User: The target is a CARDB domain-containing protein from an unclassified Verrucomicrobium.

Target sequence: MATSDTLLRWRIPLTLLVCAISIFAFLRRPDTTPVDFAVELRLSSTSVSPGQVVVPELELRNAGTNAARHRETTIRLYINGERWLEEPLHLPEPGRTETLTRGAGWSAPAPGSYEFRLVVDEAKRLHDTNRGNNSVTQTVTVTAPGQ

Starting binder sequence: MSKRFRDLFEKFTKKKLTKKDIVDLFSKLDSSEEIQEATQLVKDVLEIQLKDEPEDDTWIDEIFLELPGGTGRVILKYYKGQATVNFIIERDDE

Predicted complex (target, then binder):
């Protein structure tokens, strides 16, 4: 009795497992729906002194005509190659824009040139037909006071 | 910064900040400057009110609000004594 029941119980889970694997593989097929997501970066200032704050406003717009099948993407802001922000954002429907503002902003450290690079879908999980608008770069110049 | 936000900061250091307080605050913002001040205020208050929480816990909350022409979300994160406050607005392009 116990041996027979054990074998039957194994066969039922294996059948469900095979079905789940098949469904999972089907659902994980690459999404070839063409989309076009554009980013914009607005900075409160591009010329500051040390200790002053630059507040970035990050914009993600659906510039295409199709909705993505994925619900979320990752948006990243790098400052001189160092990741300053990484957030999941919902992928907006066509004709909609999602804007993110972060409270503290970026406090300018030493004088110098700081490259702010905003990028969406860096892992290239979407079939984005225009990757030229998936990133934007702006430079902030930090200058010592009294010059 | 502004007198309005300094007065609000003093108020919220004396009483626990609630989700209703955050909705009320972010629903009345008219400019990018006010958004910056409000997110900074909430960040500062959370860092005061949560400083006794266990250090190894990550605390996250998401607050939804309706805005003219769209929707808003306030995302609160707290980890190792630092609060992060993000305000996300979705609006129609037209």
């Amino acid at each position: 009795m116990a041996t027979s029941d054990t074998l039957l119980r194994w066969r039922i889970p294996l059948t469900l497992l095979v079905c789940a694997i098949s469904i999972f593989a089907f659902l994980r097929r690459p999404d070839t729906t063409p989309v076009d997501f554009a980013v914009e970066l607005r900075l409160s200032s591009t010329s500051v002194s040390p200790g002053q704050v630059v507040v970035p406003e990050l914009e993600l717009r659906n510039a295409g005509t199709n909705a993505a099948r994925h619900r979320e993407t990752t948006i990243r802001l790098y400052i001189n190659g160092e990741r300053w922000l990484e957030e999941p954002l919902h992928l907006p429907e066509p004709g909609r824009t999602e804007t993110l503002t972060r409270g503290a902003g970026w406090s300018a450290p030493a004088p110098g040139s700081y490259e702010f690079r905003l990028v969406v879908d860096e892992a290239k999980r979407l079939h984005d037909t225009n990757r030229g608008n998936n990133s934007v770069t702006q430079t902030v110049t930090v200058t010592a006071p009294g010059q | 910064m502004s007198k309005r936000f300094r007065d609000l900061f003093e108020k919220f250091t004396k009483k626990k900040l609630t989700k209703k307080d955050i909705v009320d605050l972010f629903s009345k913002l008219d400019s990018s400057e006010e958004i910056q001040e409000a997110t900074q205020l909430v960040k500062d208050v959370l860092e005061i009110q949560l400083k006794d929480e266990p250090e190894d816990d990550t605390w996250i909350d998401e607050i939804f609000l309706e805005l003219p022409g769209g929707t808003g979300r306030v995302i609160l994160k707290y980890y190792k004594g630092q609060a992060t406050v993000n305000f996300i607005i979705e609006r129609d392009d037209e």

Model: All structures and binding effects discussed here are computed predictions, not laboratory measurements.

User: Round 1 is R91L/D92S, in the binder's third strand. R91 pairs backbones with the target's T97, and D92 forms a salt bridge with the target's R96. How should the variant rank against the starting design in predicted binding?

Model: Below it, so the start remains the running best. The variant has no reliable modelled pose. Serine cannot keep the salt bridge, which may matter, but the two mutations are not tested separately.

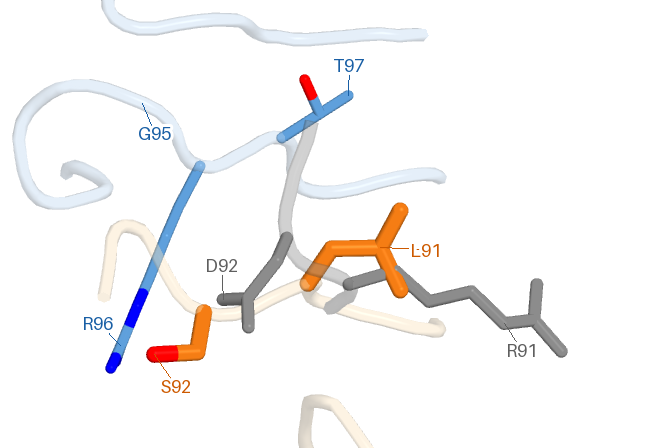
R91L/D92S laid onto the earlier pose near target G95, R96 and T97, with old side chains gray, new ones orange and target residues blue. Throughout, dashed lines are the polar contacts of just the one model drawn; some don't hold up in repeat predictions, and the text doesn't count them.

User: Round 2 is Q36E/N86S/R91K. Q36, in the binder's third helix, touches target V55. N86 hydrogen-bonds to target E87 and rests on L100, while R91 pairs with T97. Does this make the binder less effective in the predictions?

Model: Yes, less effective, and it is dropped. Its placement is uncertain. A charge beside the nonpolar V55, or a serine too short to reach E87, could be responsible.

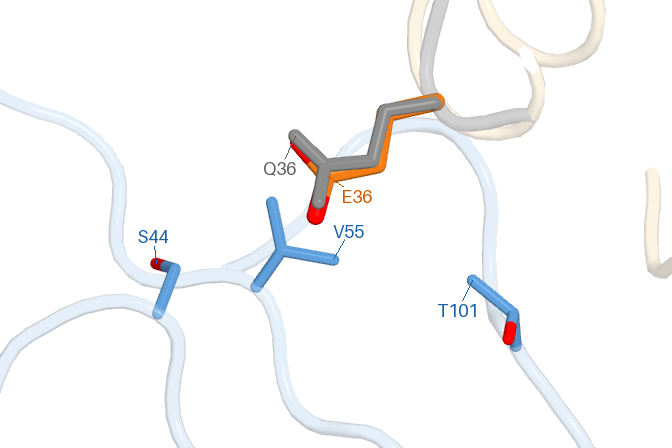
Q36E laid onto the earlier pose, with target S44, V55 and T101.

User: Round 3 is I35V/V85P. The binder's helical I35 touches target T101, and its strand residue V85 pairs backbones with target G103. Is the binder predicted to get stickier?

Model: No, likely less sticky, so neither is kept. No dependable pose emerges. Proline lacks the backbone NH used in strand pairing, making it the natural suspect, though the smaller valine at 35 may contribute.

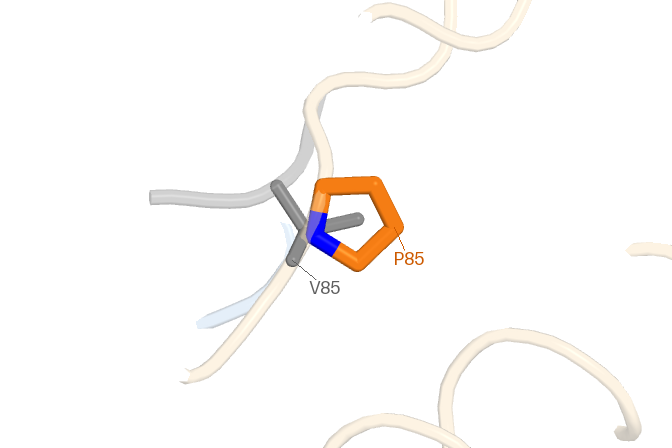
V85P, with no target residue close enough to be drawn.

User: Round 4 is Y79R/I89K. Y79, in the binder's second strand, has no steady target contact, and I89 pairs backbones with target T99. True or false: the predictions favor this over the running best.

Model: True, and it becomes the running best. K89 keeps the pairing, and R79 makes no steady contact. Binder R91 now touches target T97 and forms a salt bridge with E59, so the benefit may be indirect.

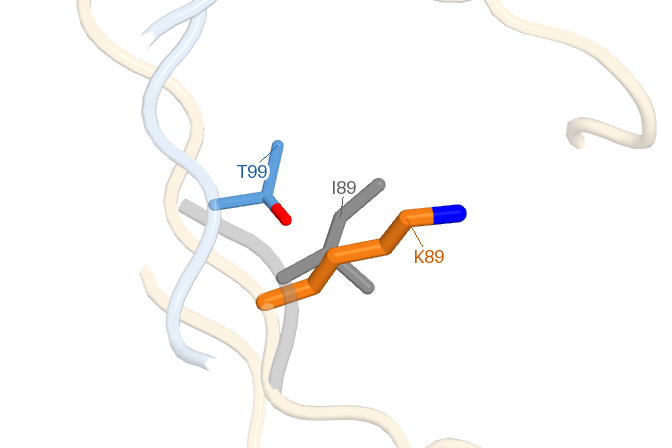
I89K beside target T99.

User: Round 5 is N86D/D93N. Binder N86 hydrogen-bonds to target E87 and R102 and touches L100. D93, in the binder's tail, lies against target R61, G95 and R96, bonding to G95's backbone and to T97. Where should this rank in predicted binding?

Model: Above the running best, and both are carried forward. D86 forms a salt bridge with target R102, despite sitting near the like-charged E87. N93 keeps the old contacts and adds hydrogen bonds to the backbones of target N62 and T97, plausibly because its amide can donate where aspartate cannot. Either mutation could account for the gain.

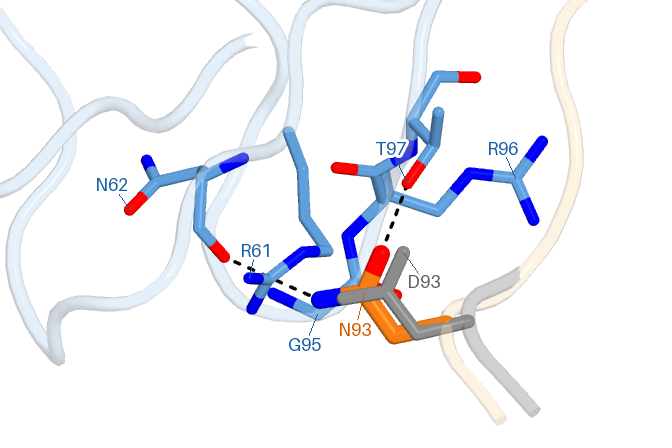
D93N among target R61, N62, G95, R96 and T97.

User: Round 6 is T39V/F87H. The binder's helical T39 touched target G103 in the starting model, and F87 pairs backbones with target T101. Is the binder expected to become less effective?

Model: Yes, far less, and the pair is discarded. The model cannot place it reliably. Histidine could still pair through its backbone, so the cost may come from losing phenylalanine's nonpolar bulk or threonine's hydroxyl.

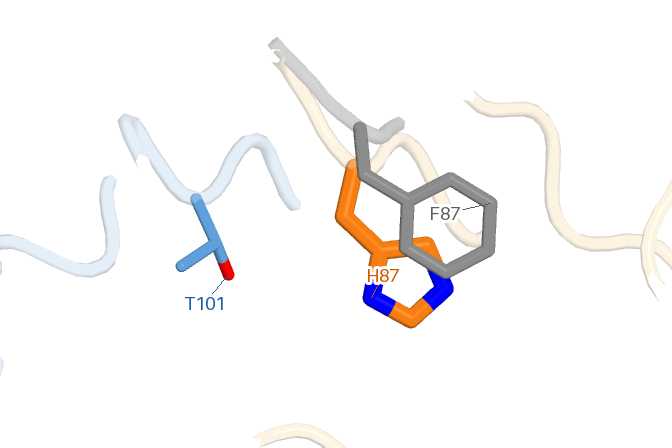
F87H beside target T101.

User: Round 7 is S27A/E62D/R91T. S27, in the binder's second helix, has no steady target contact. E62, in its first strand, sits near the like-charged target E87. R91 pairs with target T97 and bridges to E59, but lies near the positive R42. Is a stickier binder predicted?

Model: Yes, likely stickier, and this is the new running best. T91 keeps the pairing, while A27 and D62 make no steady contact. Binder G69 gains a hydrogen bond with target R96, though the E59 bridge goes, as do binder R73's bonds to target H90 and E98. Relief of charge repulsion and threonine's preference for strands may outweigh those losses.

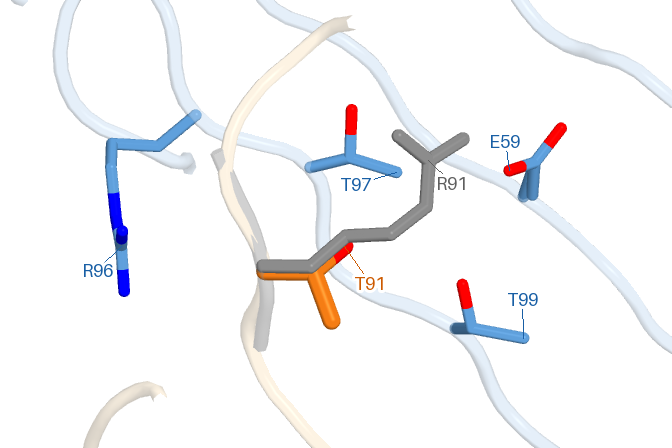
R91T with target E59, R96, T97 and T99.

User: Round 8 is K77H/I88L/K89Y. K77, in the binder's second strand, forms a salt bridge with target E87. I88 rests on target L89 and L100, and K89 pairs with T99. True or false: this would favor modelled binding.

Model: False; it would strongly disfavor it, and the running best stands. No trustworthy pose is found. Mostly neutral histidine would probably lose the salt bridge, and leucine may fit the target's leucines differently, but the causes cannot be separated.

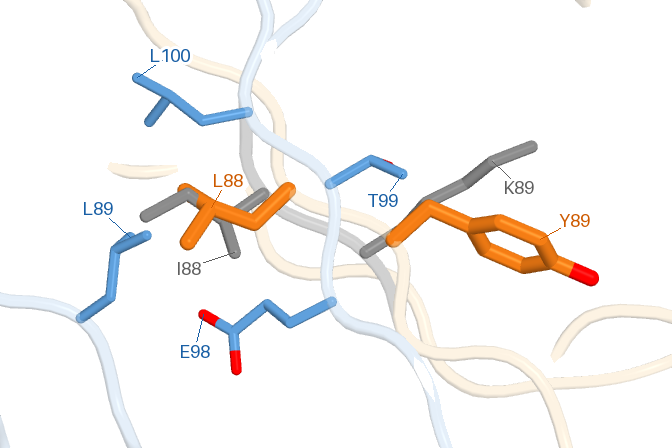
I88L/K89Y with target L89, E98, T99 and L100.

User: Round 9 is V74A/K77R, both in the binder's second strand. V74 has no steady target contact, and K77 bridges to target E87. How does the prediction rank it?

Model: Far below the running best, so it is set aside. Its pose is unresolved. Arginine keeps the charge, so the contacts offer no clear explanation. Alanine might weaken the binder's own fold, or arginine might fit poorly.

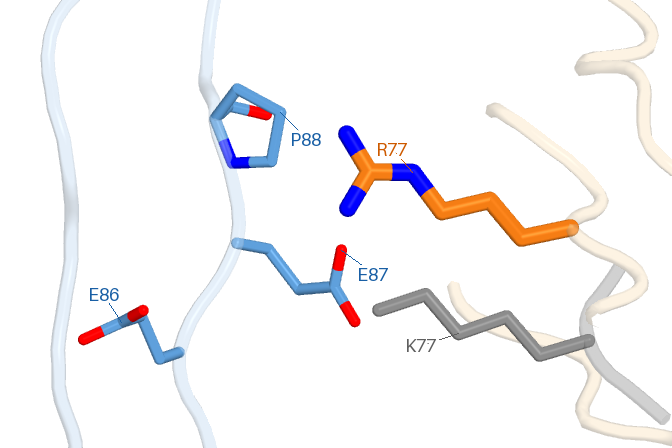
K77R laid onto the earlier pose, with target E86, E87 and P88.

User: Round 10 is K43Y/Q82K/E90Y. The binder's helical K43 touches target A104, and Q82 in its third strand has no steady contact. E90 bridges to target R96 but sits near the like-charged E98. Does predicted binding become less effective?

Model: No, more effective, and all three join the running best. Y90 lies against target H90, P92 and R96 and hydrogen-bonds to E93's backbone. Y43 covers target G103 and A104, while K82 makes no steady contact. Binder S32 and Q36 gain hydrogen bonds to target R42, although a few contacts elsewhere fade. The rings probably help by covering more surface, and Y90 also removes a repulsion.

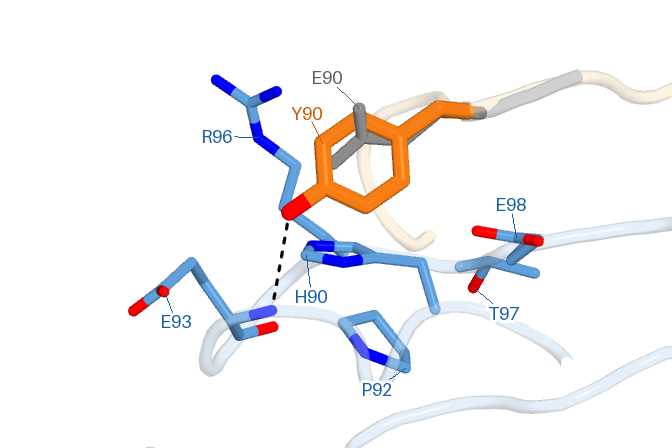
E90Y with target H90, P92, E93, R96, T97 and E98.

User: Round 11 is K89S/N93G. Binder K89 pairs with target T99. N93 touches target R61, G95 and R96 and hydrogen-bonds to N62, G95 and T97. Is the modelled binder likely to be stickier?

Model: No, likely less sticky, so it is not kept. S89 still pairs, but G93 retains only the backbone bond to target G95. Losing asparagine's side chain probably loosens the tail, though serine may share the blame.

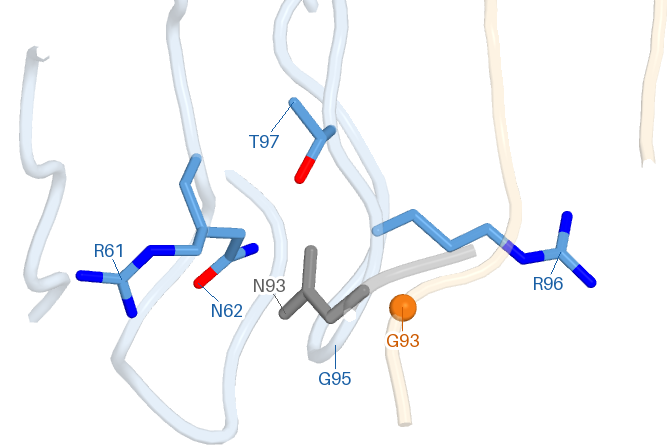
N93G with target R61, N62, G95, R96 and T97.

User: Round 12 is S32K/Q40E, in the binder's third helix. S32 hydrogen-bonds to target R42 and E57. Q40 rests on target V53 and V55 and bonds to G105's backbone. True or false: the predictions favor this change.

Model: False; they disfavor it heavily, and it is dropped. K32 bridges to target E57 but loses R42, and E40 only grazes V55 and G103. Binder I35 and Q36 lose contacts too. Charged side chains seem to unsettle this helix's fit, even with a new salt bridge.

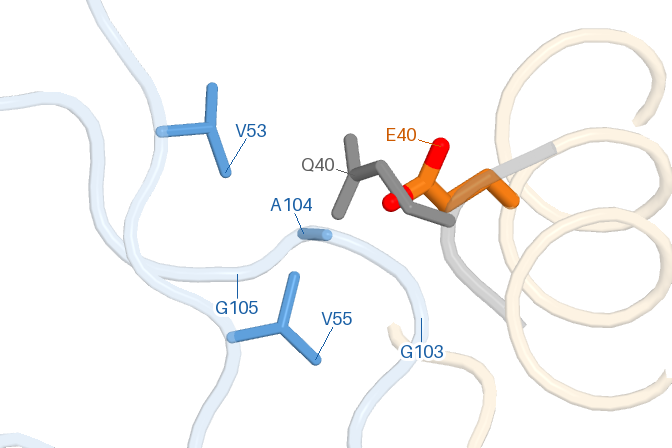
Q40E with target V53, V55, G103, A104 and G105.

User: Round 13 is Q40F/Y43V/F87K. Binder Q40 contacts target V53, V55 and G105, Y43 covers G103 and A104, and F87 pairs with T101. Where does it fall in predicted binding?

Model: Far below the running best, which stays. The binder has no convincing placement. Phenylalanine cannot make glutamine's side-chain hydrogen bond, and valine covers less than tyrosine. Position 87 again loses its nonpolar ring, which may matter as well.

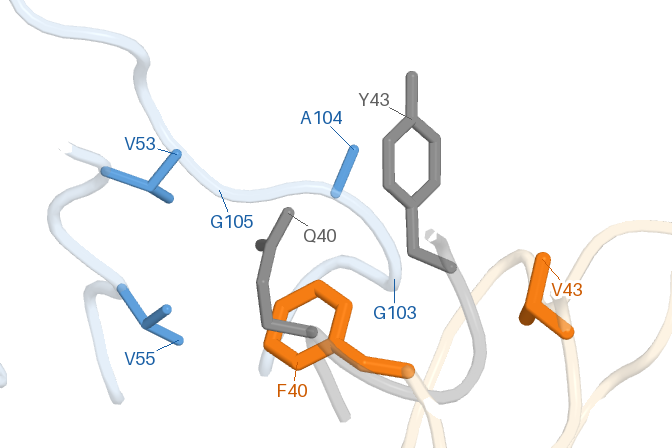
Q40F/Y43V with target V53, V55, G103, A104 and G105.

User: Round 14 is V85T/D92N. Binder V85 pairs with target G103, and D92 touches and bridges to target R96. Is the binder computed to be less effective?

Model: Yes, by a wide margin, so both are rejected. The pose is again uncertain. The shapes hardly change, which points to chemistry: asparagine gives up the charge facing R96, and threonine makes a nonpolar position polar.

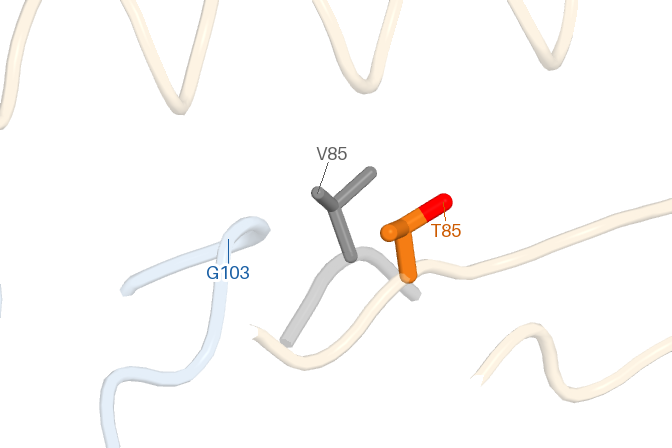
V85T beside target G103.

User: Round 15 is K89H/N93V. Binder K89 pairs with target T99, and N93 contacts the target's R61, N62 and G95 to T97. Should we expect a stickier binder?

Model: No, it is predicted to be less sticky and is not kept. H89 preserves the pairing, but V93 contacts only target G95, and binder K77 loses its bridge to E87. As with glycine, the missing amide is a plausible cause, although both variants also replace K89.

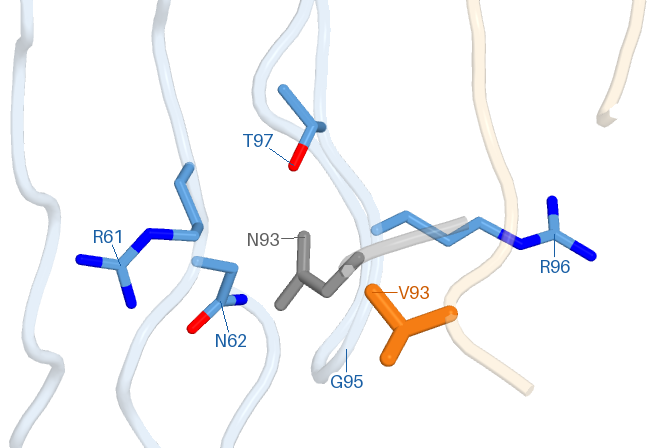
N93V with target R61, N62, G95, R96 and T97.

User: Round 16 is T84I/D86N/Y90M, along the binder's third strand. T84 grazes target R102 and G103. D86 touches target L100 and bridges to R102, near E87. Y90 covers target H90, P92 and R96 and bonds to E93. True or false: this would favor predicted binding.

Model: False; it would be about unaffected, so the running best stays. I84 rests on target R102, and N86 trades the salt bridge for hydrogen bonds to E87 and R102. M90 loses the E93 bond but covers the same patch plus E98. Gains and losses may cancel.

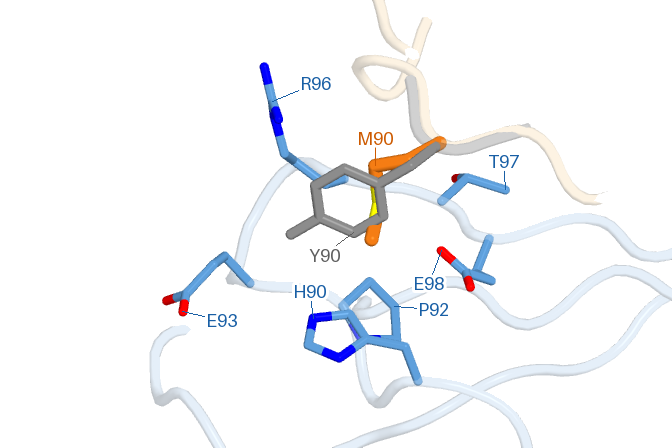
Y90M with target H90, P92, E93, R96, T97 and E98.

User: Round 17 is Q36M/Q40E/Y43H, in the binder's third helix. Q36 hydrogen-bonds to the backbones of target R42 and V55 and touches S44. Q40 contacts target V53, V55 and G105, and Y43 covers G103 and A104. How should its modelled binding rank?

Model: Below the running best, and it is discarded. M36 spreads over target R42, L43, S44, V55 and E57 without hydrogen bonds. E40 keeps only V55, while H43 retains tyrosine's contacts. Binder N93 also loses target R61 and N62. Broader contact apparently does not compensate for the glutamines' lost bonds.

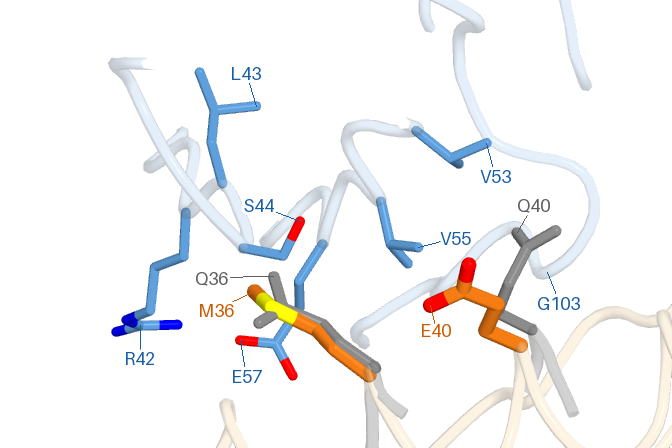
Q36M/Q40E with target R42, L43, S44, V53, V55, E57 and G103.

User: Round 18 is K77R/Y90W/D92E. Binder K77 bridges to target E87, Y90 contacts H90, P92, E93 and R96, and D92 bridges to R96. Do the predictions make this binder less effective?

Model: Yes, far less effective, so it is not kept. Both salt bridges survive, but R77 nears the positive target R102, and W90 leaves tyrosine's patch, merely brushing T97 and E98. Binder S32 and N93 also lose bonds. Tryptophan may be too bulky here, though arginine at 77 appears in both this loss and round 9.

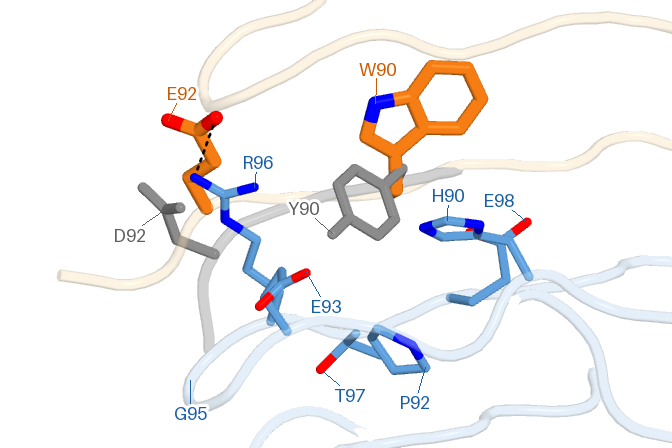
Y90W/D92E with target H90, P92, E93, G95, R96, T97 and E98.

User: Which design is best overall?

Model: The one from round 10, predicted with a confident interface to bind far better than the start. It carries S27A/K43Y/E62D/Y79R/Q82K/N86D/I89K/E90Y/R91T/D93N.

Final sequence: MSKRFRDLFEKFTKKKLTKKDIVDLFAKLDSSEEIQEATQLVYDVLEIQLKDEPEDDTWIDDIFLELPGGTGRVILKYRKGKATVDFIKYTDNE

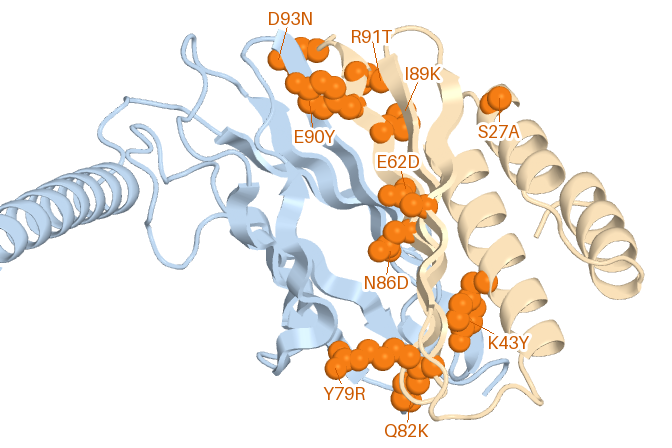
The final complex, with the target pale blue, the binder pale orange and side chains that differ from the start as orange spheres.

User: What does this target want from a binder?

Model: The predictions favor a strand whose positions 85, 87, 89 and 91 pair backbones with target G103, T101, T99 and T97. The preferred residues there are valine, phenylalanine, lysine and threonine, with I88 against target L100. Binder 90 suits tyrosine, or perhaps methionine, over target H90 and P92, and 93 suits an amide that bonds to N62 and T97. Charges work best as K77 facing target E87, an acid at 92 facing R96, and aspartate at 86 facing R102, where asparagine also seems tolerable.

On the helix, the predictions favor neutral hydrogen-bonding side chains at 32, 36 and 40, with I35 and T39 against target T101 and tyrosine at 43 over G103 and A104.

They disfavor variants with proline or threonine at 85, polar residues at 87, charges at 32, 36 or 40, tryptophan at 90, or replacements for K77, D92 or N93. Every mutation came with others, so these single-position preferences remain inferences.